Nanobody variants against a bacterial transposase family protein

The starting design is a 119-residue nanobody (VHH) modelled against a bacterial transposase family protein, possibly a single domain of it.

Target sequence: MKQNLHPPATPLEMLSLFLPAGLLDYFDLVNHVSQETCFIFFLEEKPSIPQEHSHLHLHSKGFFPEIEVQDFPVRGKAVYLRIKRRRWEDPETGQTYSRDWNLVASGTRITAEFGAFLKALLRQSCG

Starting nanobody: EVQLVESGGGLVQPGGSLRLSCAASGFPFELNLMSWVRQAPGKGLEWIGRIGLTGNTKYNPSLKSLVTISRDNSKNTLYLQMNSLRAEDTATYYCARNKGSDDDGFDIWGQGTTVTVSS

Backbone model:
């Protein structure tokens, strides 16, 4: 007789609970650092081509410069998210493309924490 | 004590394969971004690749087809598999713990293990 047991939560799974729900649908957690006054999470956008550009034959073009987004504090320590967003290039035109975060923000069923993250991300992109 | 210890180096013939190991202690290995770096005689440091918390790897494009990085968190061990070795792969190989992202450098280094590719 087989039994399907739910595996115990890993340290990584527990750490991920401190991030806005939905963030890890778009980003990979690459590293983290715990400091005396803050936590820093390092995130890279997943390599999947954004759906709004799926009709194009895009090639990976690396990342935009890293940005830092402050999230809600945890146990009195500040939380910073260091975010690398991807870009792609159409080799026939030379035009670059990226995910439209306004489309993500307008989607249904985003949490308040993820919405705050997206708002902060969009503000840094606009200056 | 925080420590990284590489092993598995040695003499290997061209075309051969070798797996290097890096035993980590003194820190929560599974929660850290880890890299391999090498230095050929008389040359500067060359980054090989890294493996993140979720097993997500990234490689130096010039080495991507020759190397595979893996980790075994239950053994606190980082691995570098090298295949089709050539004389130019002769180097001292280091494992290192990343400070932050790929561009933030390293805060812990091992002593290195030497690989010599020679007939």
């Amino acid at each position: 007789m087989k039994q399907n047991l739910h595996p115990p939560a890993t340290p990584l799974e527990m750490l991920s609970l401190f991030l806005p729900a939905g963030l890890l649908d778009y980003f990979d957690l690459v590293n983290h650092v715990s400091q005396e006054t803050c936590f820093i999470f390092f995130l890279e956008e997943k390599p999947s081509i954004p759906q709004e550009h799926s009709h194009l034959h895009l090639h990976s073009k690396g990342f935009f410069p890293e940005i830092e987004v402050q999230d809600f504090p945890v146990r009195g320590k500040a939380v910073y998210l260091r975010i690398k967003r991807r870009r792609w290039e159409d080799p026939e035109t030379g035009q670059t493309y990226s995910r439209d975060w306004n489309l993500v923000a307008s989607g249904t069923r985003i949490t308040a924490e993820f919405g705050a993250f997206l708002k902060a991300l969009l503000r840094q992109s606009c200056g | 004590e925080v420590q990284l210890v590489e092993s598995g180096g040695g003499l290997v013939q061209p075309g051969g394969s070798l797996r290097l190991s890096c035993a980590a202690s003194g820190f929560p290995f599974e929660l850290n971004l880890m890299s391999w770096v090498r230095q050929a005689p008389g040359k500067g440091l060359e980054w090989i690749g890294r493996i993140g918390l979720t097993g997500n790897t990234k490689y130096n494009p010039s080495l991507k087809s020759l190397v595979t990085i893996s980790r075994d968190n239950s053994k606190n061990t980082l691995y570098l598999q090298m295949n089709s070795l050539r004389a130019e792969d002769t180097a001292t190989y280091y494992c290192a713990r990343n400070k932050g992202s790929d561009d933030d450098g390293f805060d812990i280094w091992g002593q290195g293990t030497t690989v010599t590719v020679s007939s």

Residues are numbered sequentially along each chain, not by an antibody scheme. All structures and outcomes here are computed rather than measured, so real binding may differ.

In CDR1, binder Glu30 and Leu31 rest against target Pro11. Leu31 also meets target His32, and binder Leu33 lies over target Val30 and Asn31, each leucine adding a backbone hydrogen bond. In CDR2, binder Arg50 forms a salt bridge with target Glu44, while Leu53 covers target Leu12, Leu29, Val30 and Asn31. In CDR3, the backbone of binder Gly100 hydrogen-bonds to target Asn31, Ser101 touches target Phe42, and Asp102 sits near the like charge of target Glu44.

Design 1. Predicted affinity after P28T+D104Y stands far above that of the start. In CDR1, Pro28 has no steady partner, whereas Thr28 rests on target Pro11. In CDR3, Asp104 only grazes target Phe42 and Arg82, whereas Tyr104 packs against the first and hydrogen-bonds to the second, a natural double role for a ring bearing a hydroxyl. Elsewhere, binder Glu30 reaches target Leu12, Leu31 reaches target Leu15, and Leu53 pairs its backbone with that of target Leu29. Neither edit can be credited separately, and both carry forward in the current lead.

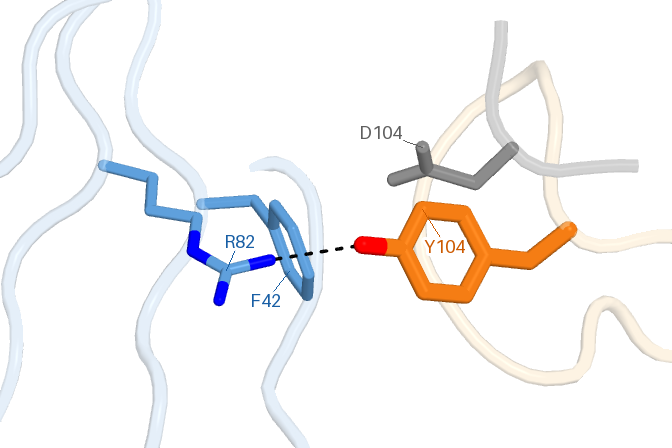
D104Y beside target Phe42 and Arg82, with the old side chain gray, the new one orange and target residues blue. The close-ups each come from a single predicted structure, whose polar contacts are dashed; the description keeps to bonds found in a majority of the models.

Design 2. For R50K in CDR2, the predicted call is far worse. Lysine keeps the salt bridge to target Glu44, but the surrounding contacts shift. Binder Glu30 loses target Leu12, and Leu53 loses both target Asn31 and its backbone bond to target Leu29. New contacts from binder Leu31, Leu53 and Asn98 to target His32, Val30 and Asn31, respectively, do not compensate. Arginine's longer reach and broad charged tip may hold the bridge at a spacing that suits the rest of the interface.

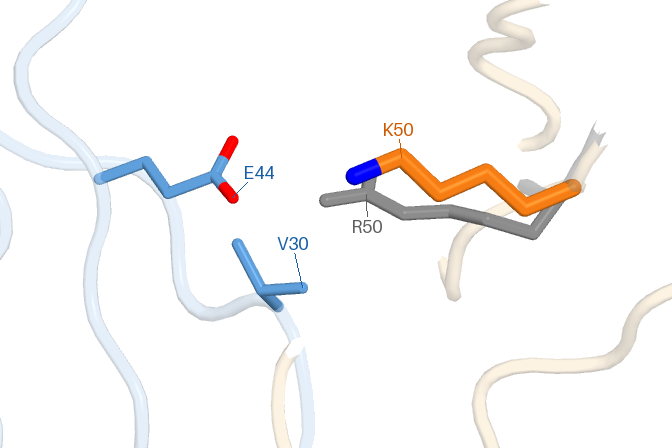
R50K with target Val30 and Glu44.

Design 3. Introducing E30K+N56L is expected to lower binding sharply. In the current lead, Glu30 in CDR1 lies against target Pro11 and Leu12, and Asn56 in CDR2 against target Asp28. The variant cannot be placed reliably on the target, so its contacts are unknown. One edit reverses a charge and the other puts a hydrocarbon beside an acid; either could be responsible.

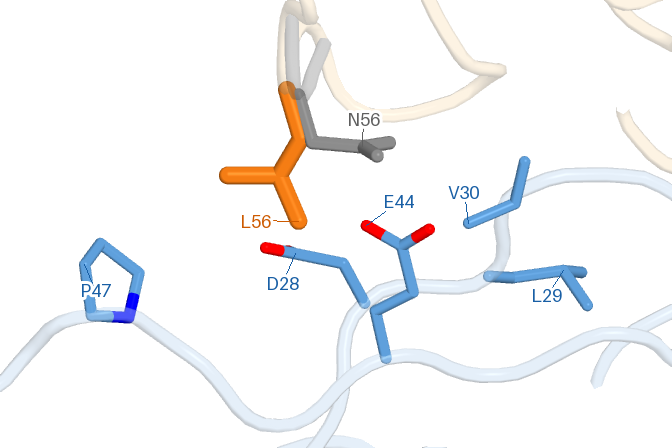
N56L laid onto the earlier design's pose, near target Asp28, Leu29, Val30 and Glu44.

Design 4. With S101L in CDR3, modelled affinity falls far below that of the current lead. Ser101 touches target Phe42, and leucine would ordinarily suit an aromatic neighbour, yet no dependable bound arrangement emerges. The loop may have room here only for something small, or may need serine's polarity.

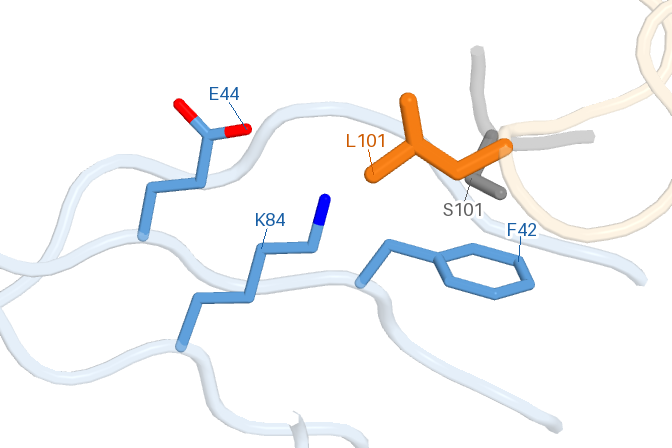
S101L overlaid on the earlier design's pose, with target Phe42, Glu44 and Lys84.

Design 5. T54Y+N98L gets a computed call of far worse. Thr54 in CDR2 is closely engaged: it hydrogen-bonds to target Asp28, rests on target Leu29, and bonds to that leucine's backbone through both its own backbone and its side chain. Asn98 in CDR3 only brushes target Asn31. The variant's position is uncertain. Disrupting the threonine's network is a plausible cause, though this pair cannot separate the two edits.

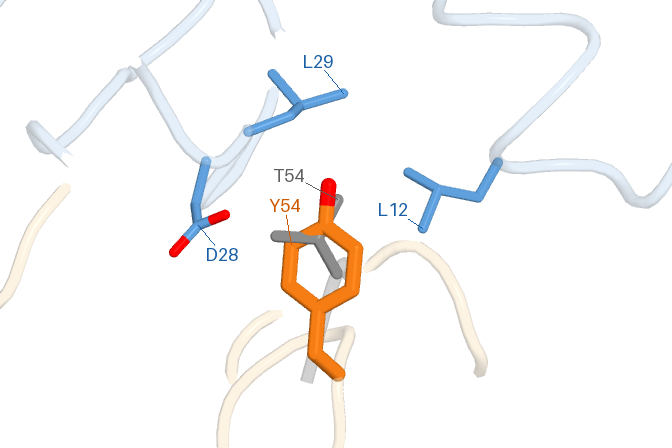
T54Y with target Leu12, Asp28 and Leu29.

Design 6. Making T54L alone is predicted to weaken binding greatly. Leucine has no hydroxyl to reproduce the threonine's side-chain bonds to target Asp28 and Leu29, and the complex cannot be modelled with confidence. Together with the tyrosine design, this suggests that the site needs a short polar side chain with its hydroxyl near the backbone.

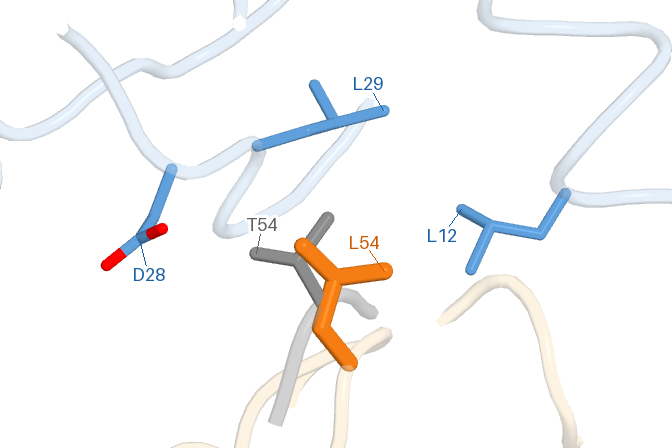
T54L beside target Leu12, Asp28 and Leu29.

Design 7. Expected affinity after N56H+S101R sits far below that of the current lead. Asn56 against target Asp28 and Ser101 against target Phe42 both give way to larger residues, and no trustworthy pose results. Arginine might seem a match for this acidic neighbourhood, but crowding at binder position 101 would fit both this outcome and the leucine one. The histidine's share is unknown.

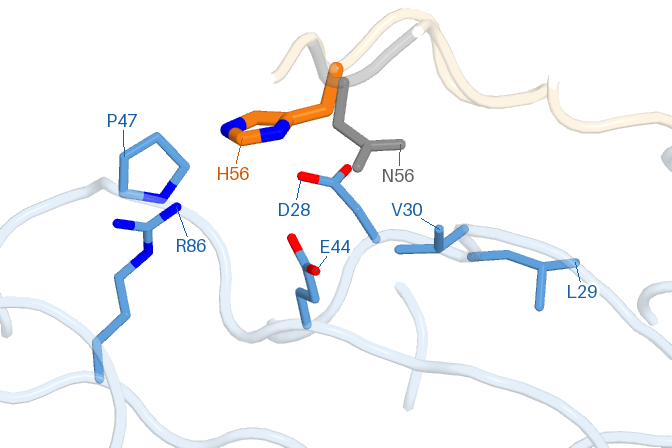
N56H laid onto the earlier design's pose, with target residues including Asp28, Glu44 and Arg86.

Design 8. For N56S, the predicted call is better. Serine keeps the asparagine's contact with target Asp28 and adds a hydrogen bond to target Glu44. Binder Leu53 gains a second backbone pairing, with target Val30, and binder Asp102 no longer sits close to target Glu44. Two packing contacts go: binder Leu33 with target Val30, and Leu53 with target Asn31. The smaller residue probably lets CDR2 settle more neatly along the target strand. N56S joins the current lead.

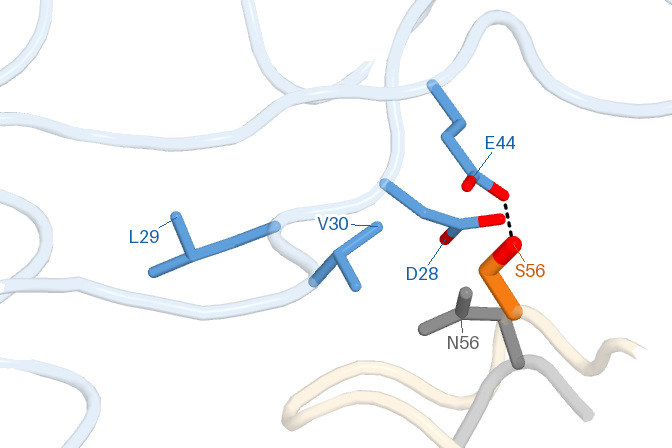
N56S with target Asp28, Leu29, Val30 and Glu44.

Design 9. Introducing S56T is expected to lower binding. Threonine still touches target Asp28, but the hydrogen bond to target Glu44 disappears. Both residues carry a hydroxyl, so the added methyl presumably turns it away from its partner. Serine stays.

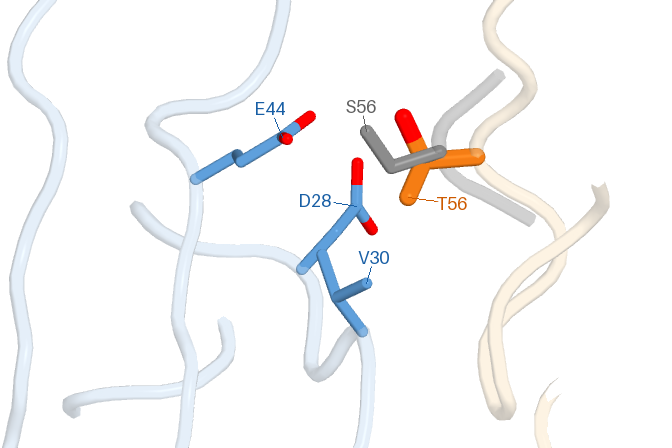
S56T with target Asp28, Val30 and Glu44.

Design 10. After N32Y in CDR1, computed affinity stands about level with that of the current lead. Neither asparagine nor tyrosine makes a lasting target contact, although binder Leu31 and Leu33 on either side both do. That probably explains why a large ring is tolerated without helping. The edit is not kept.

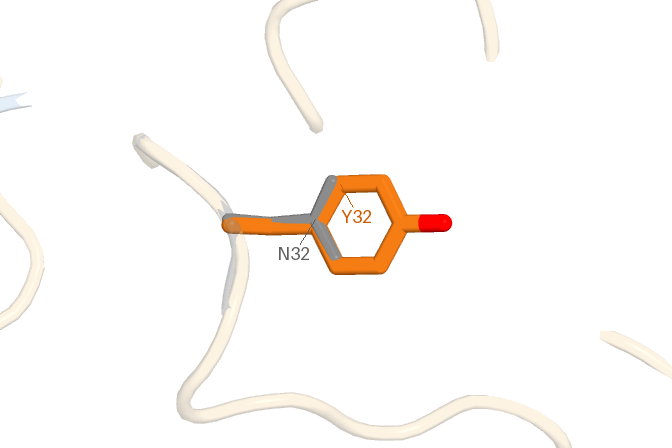
N32Y, with no target residue close enough to be drawn.

Design 11. S56R+G100R comes out far worse in the prediction. The pair removes the serine hydroxyl that bonds to target Glu44 and adds a long side chain where the backbone of binder Gly100 bonds to target Asn31. There is no reliable pose to inspect. Bulk at either site may outweigh any attraction to the target's acids.

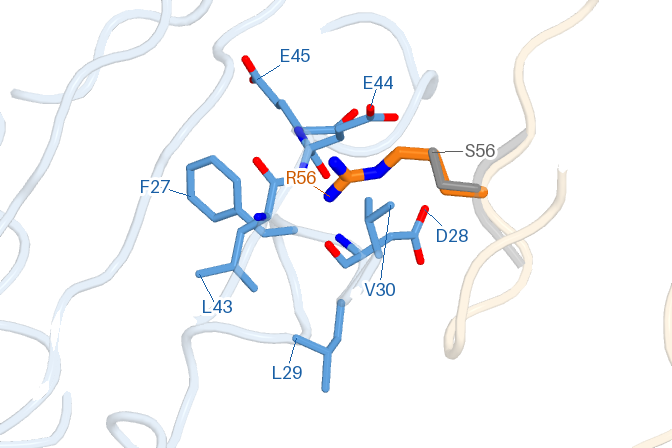
S56R overlaid on the earlier design's pose, with target residues including Asp28, Glu44 and Glu45.

Design 12. Introducing R50K, now alongside Ser56, is predicted to cut binding steeply. The salt bridge to target Glu44 again survives, but binder Glu30 loses target Leu12, and Leu53 loses its backbone bonds to both target Leu29 and Val30. Binder Leu31 and Leu53 gain packing with target His32 and Val30, respectively, and Leu33 gains a backbone bond to target Asn31. Similar losses in two backgrounds support the idea that arginine's geometry matters beyond its charge.

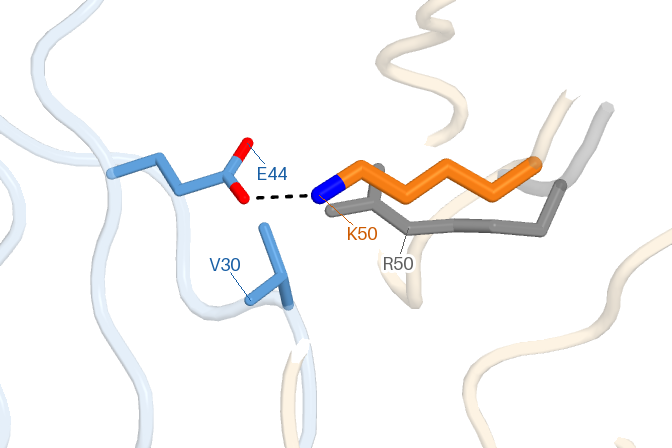
R50K beside target Val30 and Glu44.

Design 13. Modelled affinity after E30V+G100F lands far below that of the current lead. Valine shortens the side chain lying on target Pro11 and Leu12, while phenylalanine replaces the glycine bonded to target Asn31. The new contacts cannot be determined. Both replacements of Gly100 fit a need for a compact, flexible residue, but each comes with a second edit.

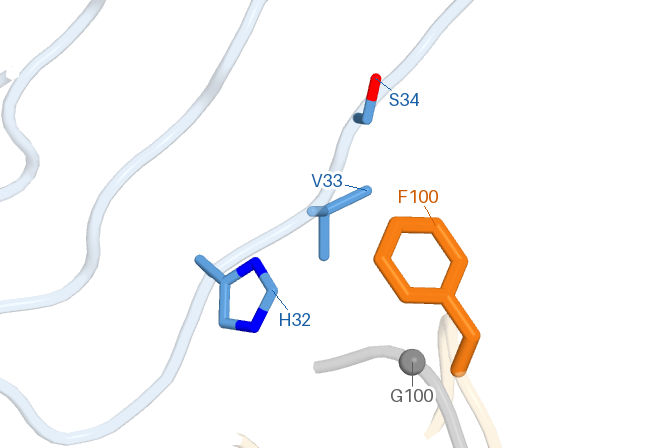
G100F laid onto the earlier design's pose, near target His32, Val33 and Ser34.

Design 14. For L33F in CDR1, the computed call is far worse. Leu33 rests against target Asn31, while the phenylalanine variant finds no convincing placement. Both side chains are hydrophobic, so the likelier problem is fitting a wider, rigid ring against the strand.

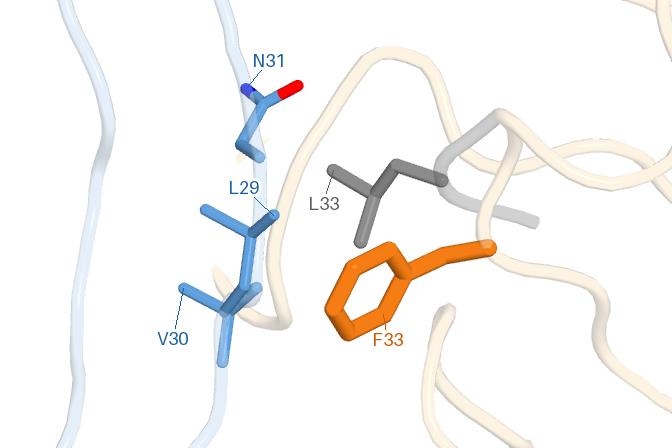
L33F with target Leu29, Val30 and Asn31.

Design 15. Making L31V+R50M is expected to reduce binding severely. Binder Leu31 spans target Pro11, Leu12 and Leu15 on a helix and makes a backbone bond to target His32. Valine may be too short to cover that patch, and neutral methionine cannot replace the Arg50 salt bridge to target Glu44. With two edits and an uncertain pose, the loss cannot be apportioned.

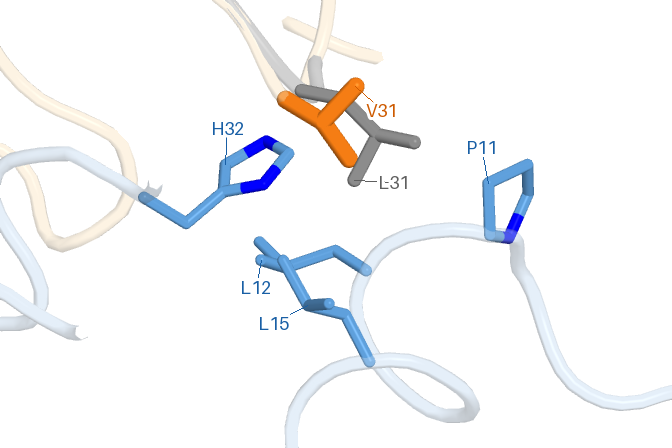
L31V overlaid on the earlier design's pose, with target Pro11, Leu12, Leu15 and His32.

Design 16. With G52F in CDR2, predicted affinity drops far below that of the current lead. Gly52 only skims target Leu29 and Val30, which might look like space to fill, but the variant has no well-defined bound position. Glycine may be what lets this loop bend and approach the strand so closely.

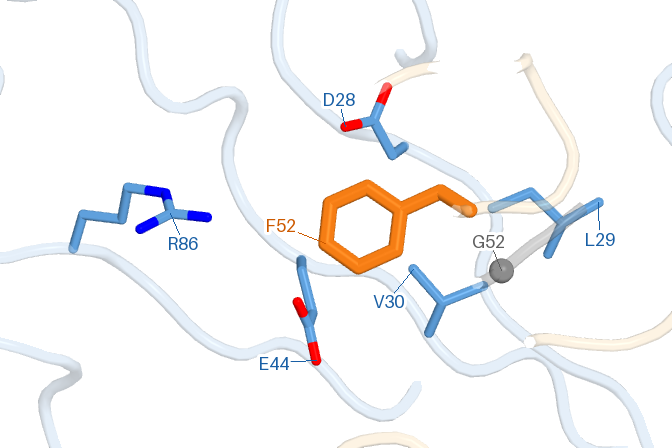
G52F with target Asp28, Leu29, Val30, Glu44 and Arg86.

Design 17. R50Y gets a modelled call of far worse. Tyrosine lacks the positive charge that pairs with target Glu44, and no credible pose is found. Read alongside the lysine and methionine designs, this suggests that the position needs both arginine's charge and its shape.

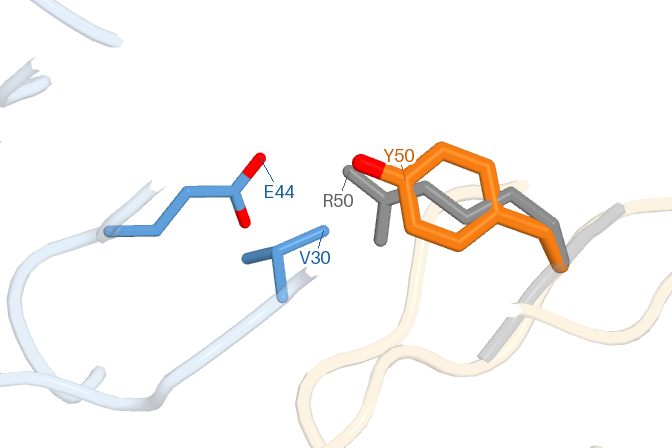
R50Y laid onto the earlier design's pose, beside target Val30 and Glu44.

The best of the series is design 8, which carries P28T+N56S+D104Y. Its predicted binding is far better than that of the start, and its interface is modelled with confidence.

Final nanobody: EVQLVESGGGLVQPGGSLRLSCAASGFTFELNLMSWVRQAPGKGLEWIGRIGLTGSTKYNPSLKSLVTISRDNSKNTLYLQMNSLRAEDTATYYCARNKGSDDYGFDIWGQGTTVTVSS

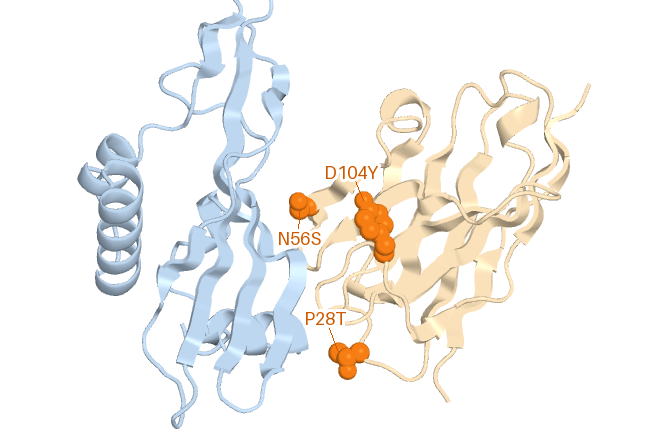
The whole final complex, with the target pale blue, the binder pale orange and the side chains that differ from the start as orange spheres.

The predictions favor a binder that holds CDR2 close along target Asp28, Leu29 and Val30. That means hydrophobic Leu53 and short, polar Thr54 pairing their backbones with the strand, Gly52 left bare, and Arg50 and Ser56 both engaging target Glu44. In CDR1, they favor Thr28, Glu30 and Leu31 against the target helix, with the leucine covering most of its hydrophobic patch, and aliphatic Leu33 against target Asn31.

In CDR3, they favor small residues: Gly100 at target Asn31 and Ser101 at target Phe42. Binder Tyr104 is supported only jointly with Thr28, and it is not among the steady contacts of the final interface.

The edits to avoid, by these predictions, add bulk at binder positions 33, 52, 54, 56 or 101, and possibly 100, or replace Arg50. Even conservative swaps deserve caution, since lysine at 50 keeps the charge and threonine at 56 keeps the hydroxyl, yet both lose hydrogen bonds and predicted affinity.